# A nanobody against an Atopococcus tabaci immunoglobulin-like domain

The starting design is a 121-residue nanobody that lays CDR2 and CDR3 across the strands of its target, an immunoglobulin-like domain-containing protein from Atopococcus tabaci. All structures and binding outcomes here are computed, and none has been measured.

Target sequence, possibly one domain of the protein: MSVPERENEPTVANDNKKKPVIEAGDIQLKAGMKYDLLVGVSATDWKGRDISRNIHILGKENLDMNKEGVYFIEYWVMDDEEVFAKKSIKVIIE

Starting nanobody: QVQLVESGGGSVQAGGSLRLSCAASGYTYSIVGMAWFRQAPGKGDERVAVIYIIFGYTNYADSVKGRFTISQDNAKNTVYLQMNSLKPEDTALYYCASLDYLRDNLRFYNWGQGTQVTVSS

Predicted complex (target, then binder):
Amino acid sequence: MSVPERENEPTVANDNKKKPVIEAGDIQLKAGMKYDLLVGVSATDWKGRDISRNIHILGKENLDMNKEGVYFIEYWVMDDEEVFAKKSIKVIIE
Amino acid sequence: QVQLVESGGGSVQAGGSLRLSCAASGYTYSIVGMAWFRQAPGKGDERVAVIYIIFGYTNYADSVKGRFTISQDNAKNTVYLQMNSLKPEDTALYYCASLDYLRDNLRFYNWGQGTQVTVSS
């Protein structure tokens, strides 16, 4: 019987690499409005390149655009070096 | 918390194939990625394949490109490593790890115990 013994703990991408930047703000809407959650949202890698088309949204499954409430969603982006950025924003439906 | 269980290891002759499975259970909603690592005798850990589930992105170590394929099932609770054209230098303990996005940093946070792969000439 072998017991695995790892010499180094596995890590994600190098922590010293510069992260992409996500520009996004909180959203306030009336219930029943149709709204593109990517309006006014952008991402730039550390070289200044626009990577906004790579943004993915998490938390949409809990967002009901027809029901009053306060919801949270999260924008995620990964650059070509496996370096991640995320930004959480508030969606207020009234 | 997440538990990871590997299976599918074993002994095979060079040129053969094996398919490893990594089954995740527990709070799997926090998993944004899964990876396969290996540790050969006298060597450090090597990430051989990664899948970032939320992006549909995969990547491989140069030593296994074209031979190994990482994939996931529709439920996203199991990832596989299809290993073809195996070589003796692929002999290692293979273990999977999951990436948890709920931490301040993105780290492979949970690890399985591993499954042994032995490739004989």
């Amino acid at each position: 019987m072998s017991v695995p013994e790892r010499e180094n703990e596995p890590t994600v991408a190098n922590d010293n690499k510069k992260k992409p930047v996500i520009e996004a703000g909180d959203i306030q809407l009336k219930a029943g409005m149709k709204y593109d959650l990517l309006v006014g949202v952008s991402a730039t890698d550390w070289k200044g390149r626009d990577i906004s088309r790579n943004i993915h949204i998490l938390g949409k499954e809990n967002l009901d655009m027809n029901k009053e409430g306060v919801y949270f969603i999260e924008y995620w982006v990964m650059d070509d070096e496996e370096v991640f950025a995320k930004k959480s924003i508030k969606v207020i439906i009234e | 918390q997440v538990q990871l269980v590997e299976s599918g290891g074993g002994s095979v002759q060079a040129g053969g194939s094996l398919r490893l499975s990594c089954a995740a259970s527990g709070y799997t909603y926090s998993i944004v990625g899964m990876a396969w690592f290996r540790q050969a005798p006298g060597k450090g850990d090597e990430r051989v394949a990664v899948i970032y589930i939320i992006f549909g992105y995969t990547n491989y170590a140069d030593s296994v490109k074209g031979r190994f394929t990482i994939s996931q099932d529709n439920a996203k609770n199991t990832v596989y490593l299809q290993m073809n054209s195996l070589k003796p230098e692929d002999t290692a303990l293979y273990y999977c790890a999951s990436l948890d996005y709920l931490r301040d940093n993105l780290r492979f946070y949970n690890w399985g115990q591993g499954t042994q792969v032995t490739v004989s000439s």

Numbering is sequential along each chain, with no antibody scheme. The binder's I54, F55 and Y101 cover a largely hydrophobic target patch that includes L58, W76, M78 and F84. Beside it, target E82 forms a salt bridge with binder R47 and hydrogen bonds with Y52, Y57 and N59. The framework rests against a target loop at R6 and P10.

Each round makes substitutions in the reference, the best binder so far.

## Round 1: Y52H/F108Y

In CDR2, Y52 contacts target M78 and F84 and hydrogen-bonds to E82, while F108 in CDR3 only grazes target V12. With Y52H/F108Y, predicted affinity increases, and this becomes the reference.

H52 keeps the tyrosine's contacts with a smaller ring, and Y108 settles against target T11 and V12. The pose shifts, taking binder Y101 off target L58 and against F84 and K86. Either substitution could be responsible.

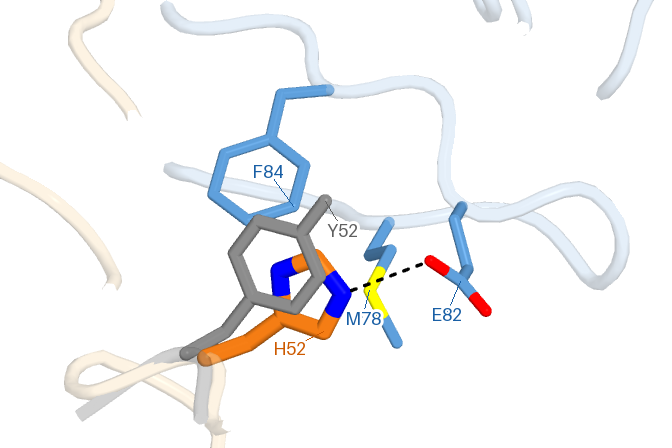
Y52H beside target M78, E82 and F84, with the old side chain gray, the new one orange and target residues blue. Each close-up shows one of several predicted models, with close polar atoms joined by dashes; only those that persist from model to model count as bonds in the text.

## Round 2: N59Y/L106Y

Tyrosines replace N59, which hydrogen-bonds to target E82, and L106, which lies against target V12 and F84. The variant ranks far worse.

It cannot be placed reliably on the target. A bulky ring may not fit at one or both sites.

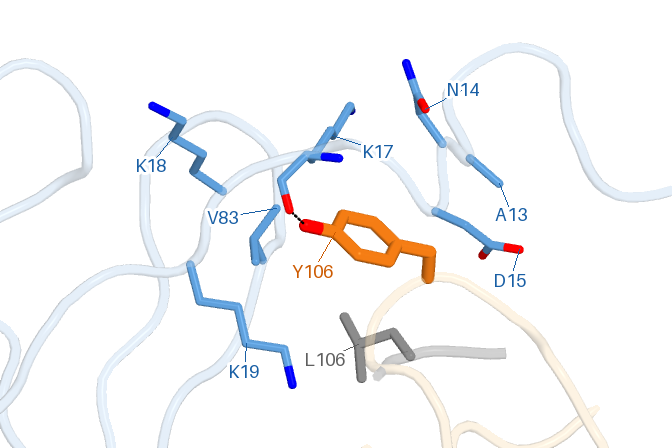
L106Y near target N14, D15, K19 and V83.

## Round 3: V50K/N59K

Both CDR2 positions are near target E82, which V50 brushes and N59 hydrogen-bonds. With lysine at each, predicted binding is much weaker.

No dependable pose emerges. Positive charge might seem to suit a glutamate, but binder R47 already pairs with it in the starting design, and further long cations may crowd the site.

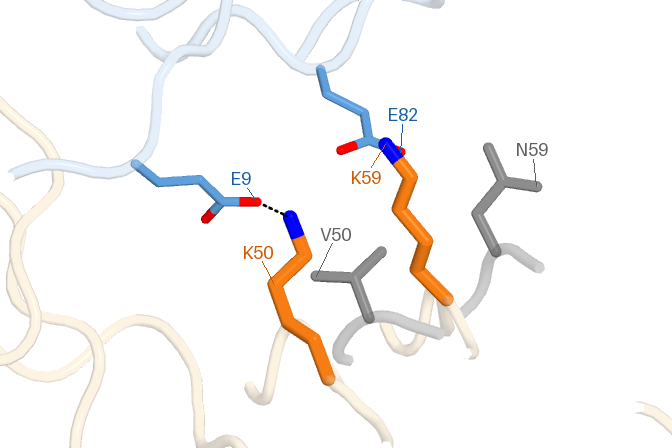
V50K/N59K with target E9 and E82.

## Round 4: D104E

D104 in CDR3 hydrogen-bonds through its backbone to target K19. Lengthening it to glutamate makes the modelled interaction much weaker.

E104 forms a salt bridge with target K19, a backbone hydrogen bond to N14 and a contact with F84. However, the pose moves, and binder I54 and Y101 lose their packing against target L58 and K86, respectively. Those losses may outweigh the local gains.

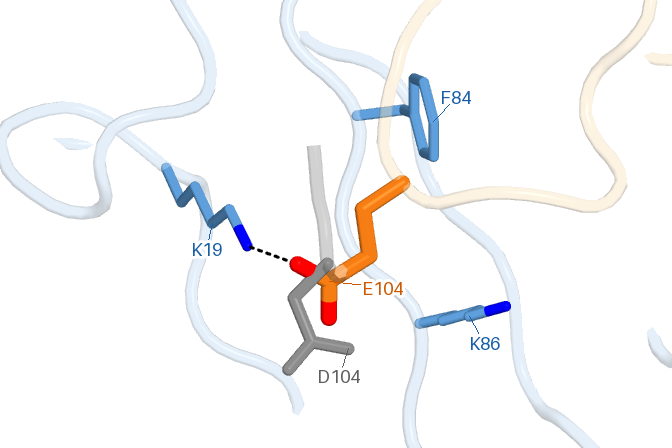
D104E with target K19, F84 and K86.

## Round 5: N105I/L106Q

N105 scarcely reaches target K19, and L106 makes nonpolar contact with target V12 and F84. N105I/L106Q is predicted to bind more tightly, and both substitutions carry forward.

I105 has no lasting target contact. Q106 stays against target F84 and adds hydrogen bonds to the backbone of E82 and F84. An amide suits exposed backbone groups on a strand, so Q106 is the likelier contributor, though this round does not separate the two.

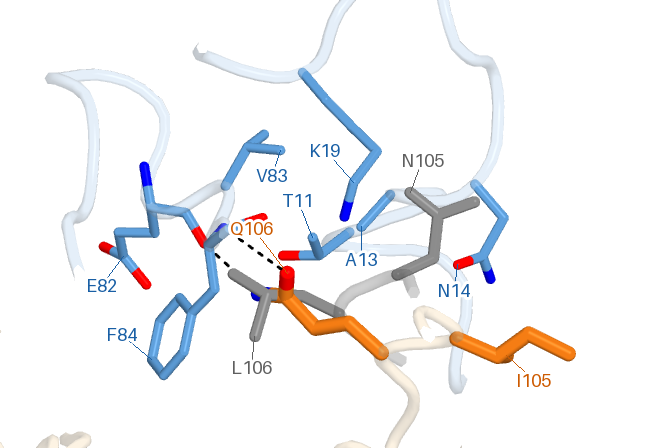
N105I/L106Q with target N14, K19, E82, V83 and F84.

## Round 6: Y101M/D104Y

Y101 hydrogen-bonds to target K19 and lies against W76, F84 and K86, whereas D104 now only skims K19. Predicted affinity decreases sharply with Y101M/D104Y.

The binder's placement becomes uncertain. Methionine lacks the tyrosine's ring and hydroxyl, but the added bulk at 104 could matter as much.

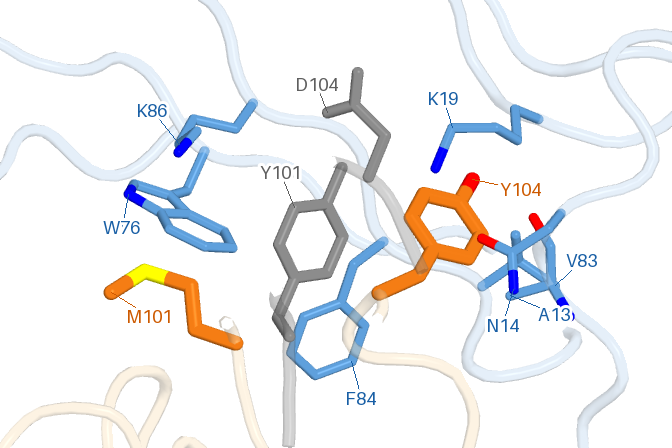
Y101M/D104Y laid onto the earlier design's pose, with target K19, W76, F84 and K86.

## Round 7: Q106G

Glycine removes the side chain that bonds to the target backbone at E82 and F84. The design ranks far worse.

G106 hardly reaches target E82, the pose shifts, and binder N59 loses its hydrogen bond to E82. The glutamine appears to help hold the surrounding interface in register.

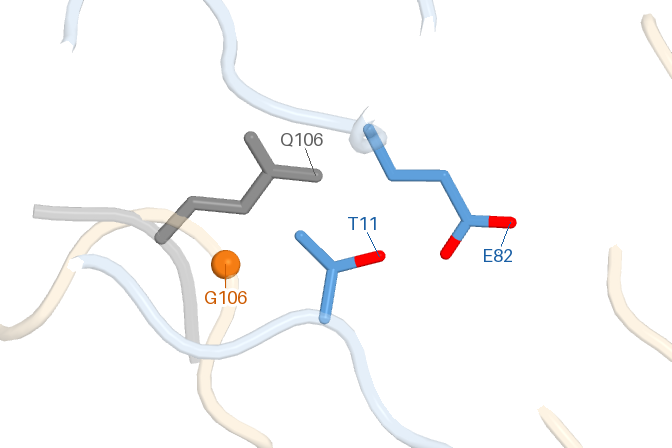
Q106G with target T11 and E82, the old binder laid onto the new pose.

## Round 8: Y101N/Y108W

This pair shrinks Y101, which spans target K19, W76, F84 and K86, and enlarges Y108, which has no consistent contact in this reference. Predicted binding is far weaker.

N101 retains only target W76, and W108 just brushes R6 and P10. Binder Y57 gains a hydrogen bond to target E82, but H52 loses target F84 and W111 loses target R6. Losing the ring at 101 is a plausible cause, although it is not isolated.

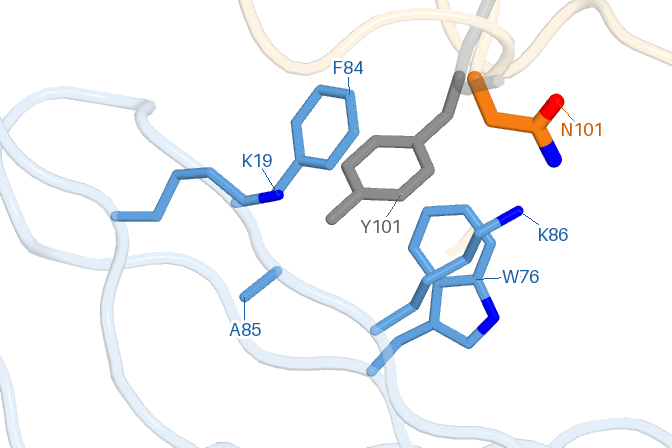
Y101N with target K19, W76, F84, A85 and K86.

## Round 9: F55T/D104Q

F55 sits among target H56, W76, V77, M78 and F84, while D104 lightly touches target K19. Under F55T/D104Q, the modelled interaction gets much weaker.

There is no trustworthy pose to inspect. Threonine is probably too small to cover the patch, but glutamine also lengthens 104, which was already costly with glutamate.

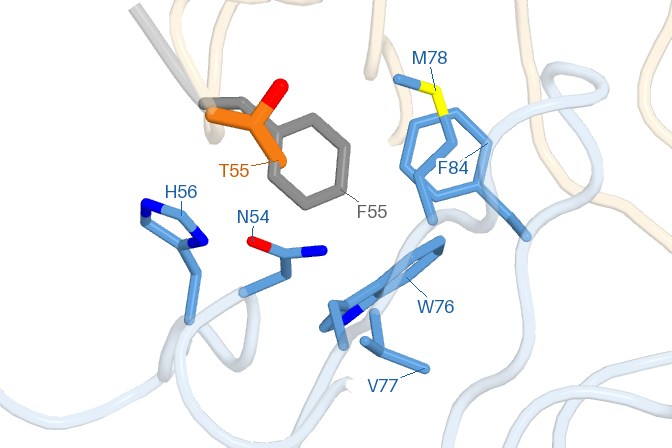
F55T with target H56, W76, V77, M78 and F84.

## Round 10: D104W

Here the only change is tryptophan in place of D104, with its marginal contact to target K19. Predicted affinity decreases steeply.

The variant finds no reliable placement. The aspartate seems to matter more than its contacts suggest, perhaps by shaping CDR3.

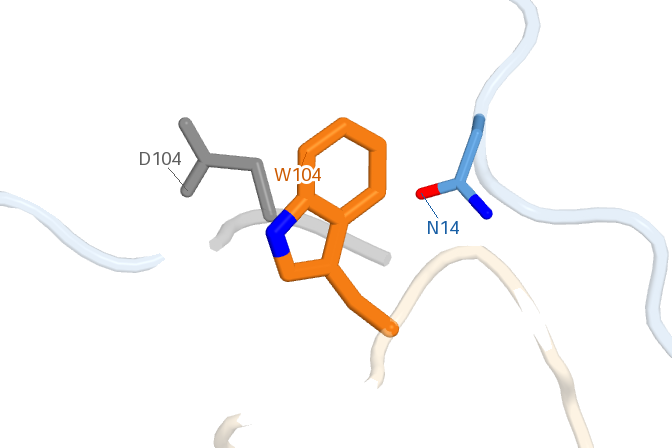
D104W laid onto the earlier design's pose, near target N14.

## Round 11: I54V/F55W

I54 rests on target L58 and W76, next to F55 on the hydrophobic patch. Shortening the first and enlarging the second gives a design that ranks far worse.

V54 trades target W76 for H56. W55 keeps the phenylalanine's partners and adds hydrogen bonds to target H56 and the backbone of target N54. These contacts do not readily explain so large a drop.

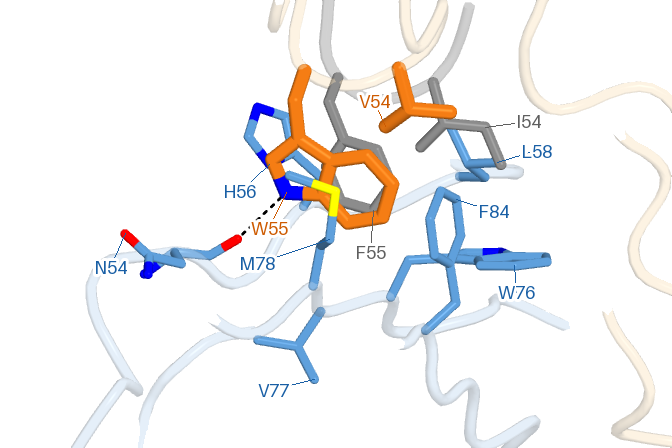
I54V/F55W with target N54, H56, L58, W76, M78 and F84.

## Round 12: Q106I

Q106, which bonds to the target backbone and leans on F84, becomes a branched hydrophobe. This variant is predicted to bind much more weakly.

I106 still touches target F84, but its side chain cannot hydrogen-bond, and binder Y101 loses its bond to target K19. Together with Q106G, this suggests that the amide matters beyond filling space.

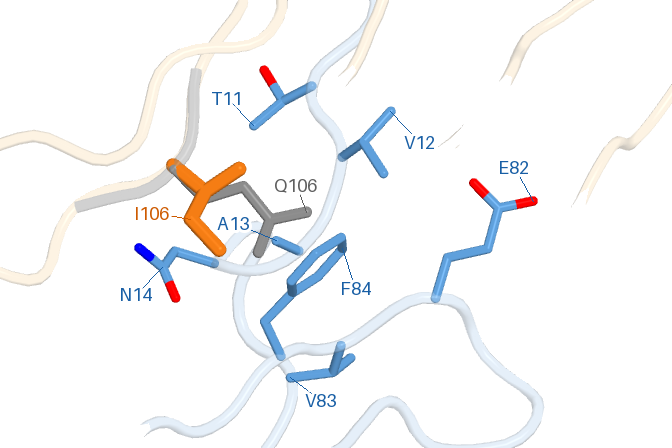
Q106I with target N14, E82, V83 and F84.

## Round 13: D104L

Leucine roughly preserves the shape of D104, at the fringe of target K19, but removes its charge. Predicted binding is far weaker.

The pose is too uncertain to read. With glutamate and tryptophan also unfavorable on their own, the position seems to need a side chain that is both short and polar.

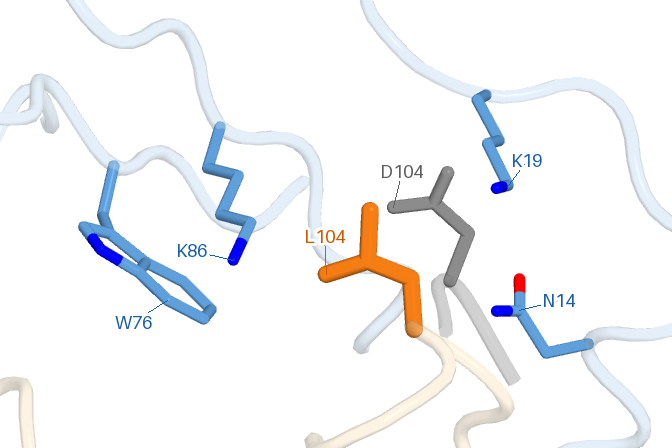
D104L with target N14, K19, W76 and K86.

## Round 14: I53F

I53 lies in CDR2 between interface residues but makes no persistent target contact. With phenylalanine there, the design ranks better and becomes the reference.

F53 has no stable target partner either, so contacts do not explain the gain. It may support the loop that presents binder H52, I54 and F55.

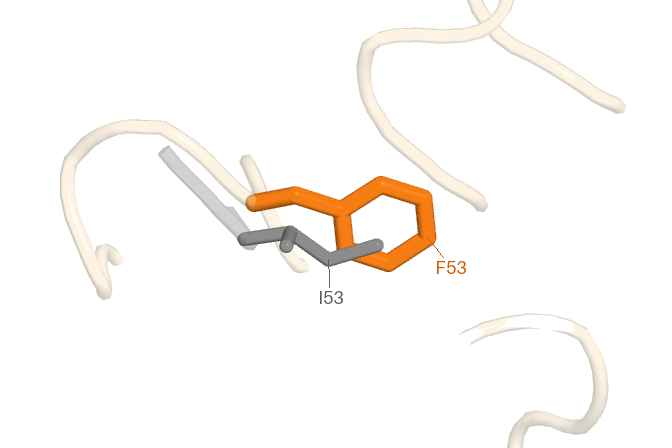
I53F, with no target residue close enough to be drawn.

## Round 15: F55W/Y108F

F55 covers the patch around target W76, and Y108 now grazes target P10 and T11. Predicted affinity decreases with F55W/Y108F.

W55 hydrogen-bonds to the backbone of target N54 but leaves H56, while F108 only skims T11. Either change could be at fault, though neither design carrying W55 improves on its reference.

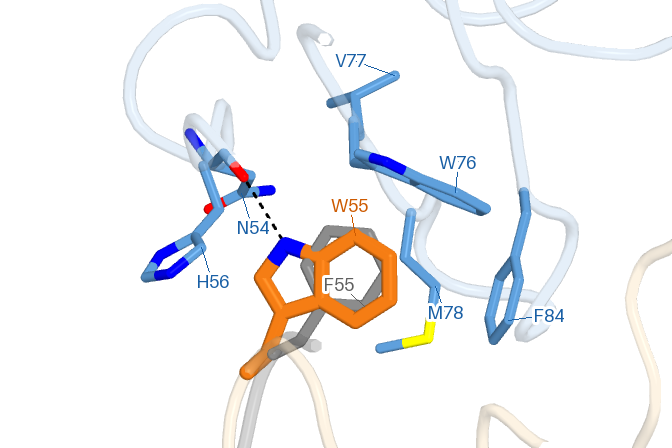
F55W with target N54, H56, W76, V77, M78 and F84.

## Round 16: F55K

A flexible, charged lysine replaces the ring that contacts target H56, W76, V77, M78 and F84. The modelled interaction gets far weaker.

Of those partners K55 keeps only H56, adding a hydrogen bond to the backbone of target N54. As the pose shifts, binder I54 loses target L58 and Y108 gains target V12. Uncovering the hydrophobic patch is the likely cost.

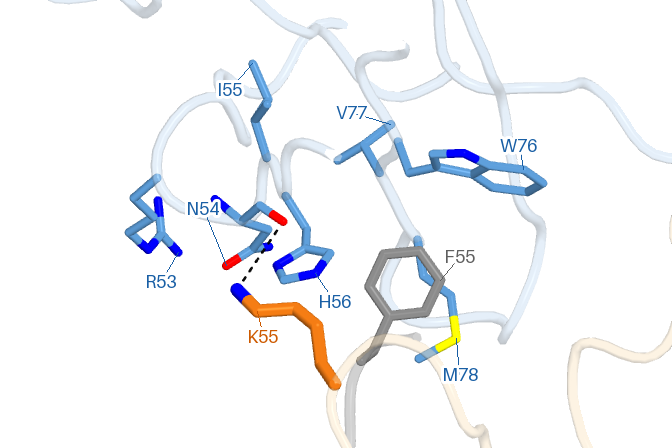
F55K with target N54, H56, W76, V77 and M78.

## The resulting design: Y52H/I53F/N105I/L106Q/F108Y

The best design comes from round 14 and includes the substitutions of rounds 1 and 5. It ranks far better than the start, and its interface is predicted with confidence.

Final nanobody: QVQLVESGGGSVQAGGSLRLSCAASGYTYSIVGMAWFRQAPGKGDERVAVIHFIFGYTNYADSVKGRFTISQDNAKNTVYLQMNSLKPEDTALYYCASLDYLRDIQRYYNWGQGTQVTVSS

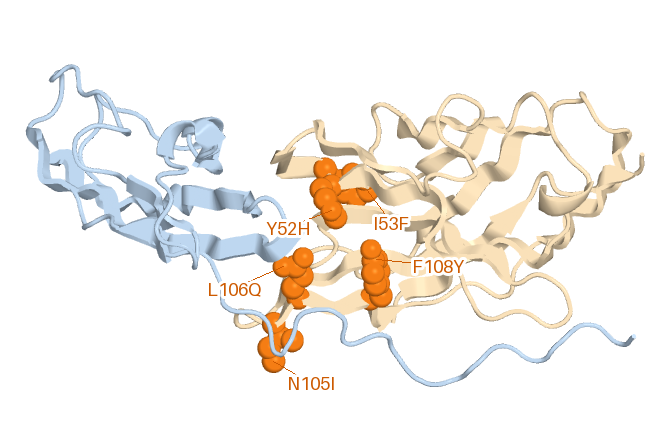
The whole final complex, with the target pale blue, the binder pale orange and side chains that differ from the start as orange spheres.

## What this target wants from a binder

The predictions favor hydrophobic cover over target W76, M78 and F84, supplied by the binder's isoleucine at 54, phenylalanine at 55 and tyrosine at 101. Around target E82 they favor a polar cluster of binder R47, H52, Y57 and N59, with glutamine at 106 bonding to the target's strand backbone. They also favor aspartate at binder position 104 and phenylalanine at 53, possibly for loop shape.

The clearest changes to avoid are lysine at 55, loss of the amide at 106, and longer or hydrophobic residues at 104. Replacing N59 or Y101, or putting tryptophan at 55, also looks unfavorable, though each appears only alongside another substitution. An added hydrogen bond or salt bridge does not by itself ensure stronger predicted binding, particularly when existing packing is lost.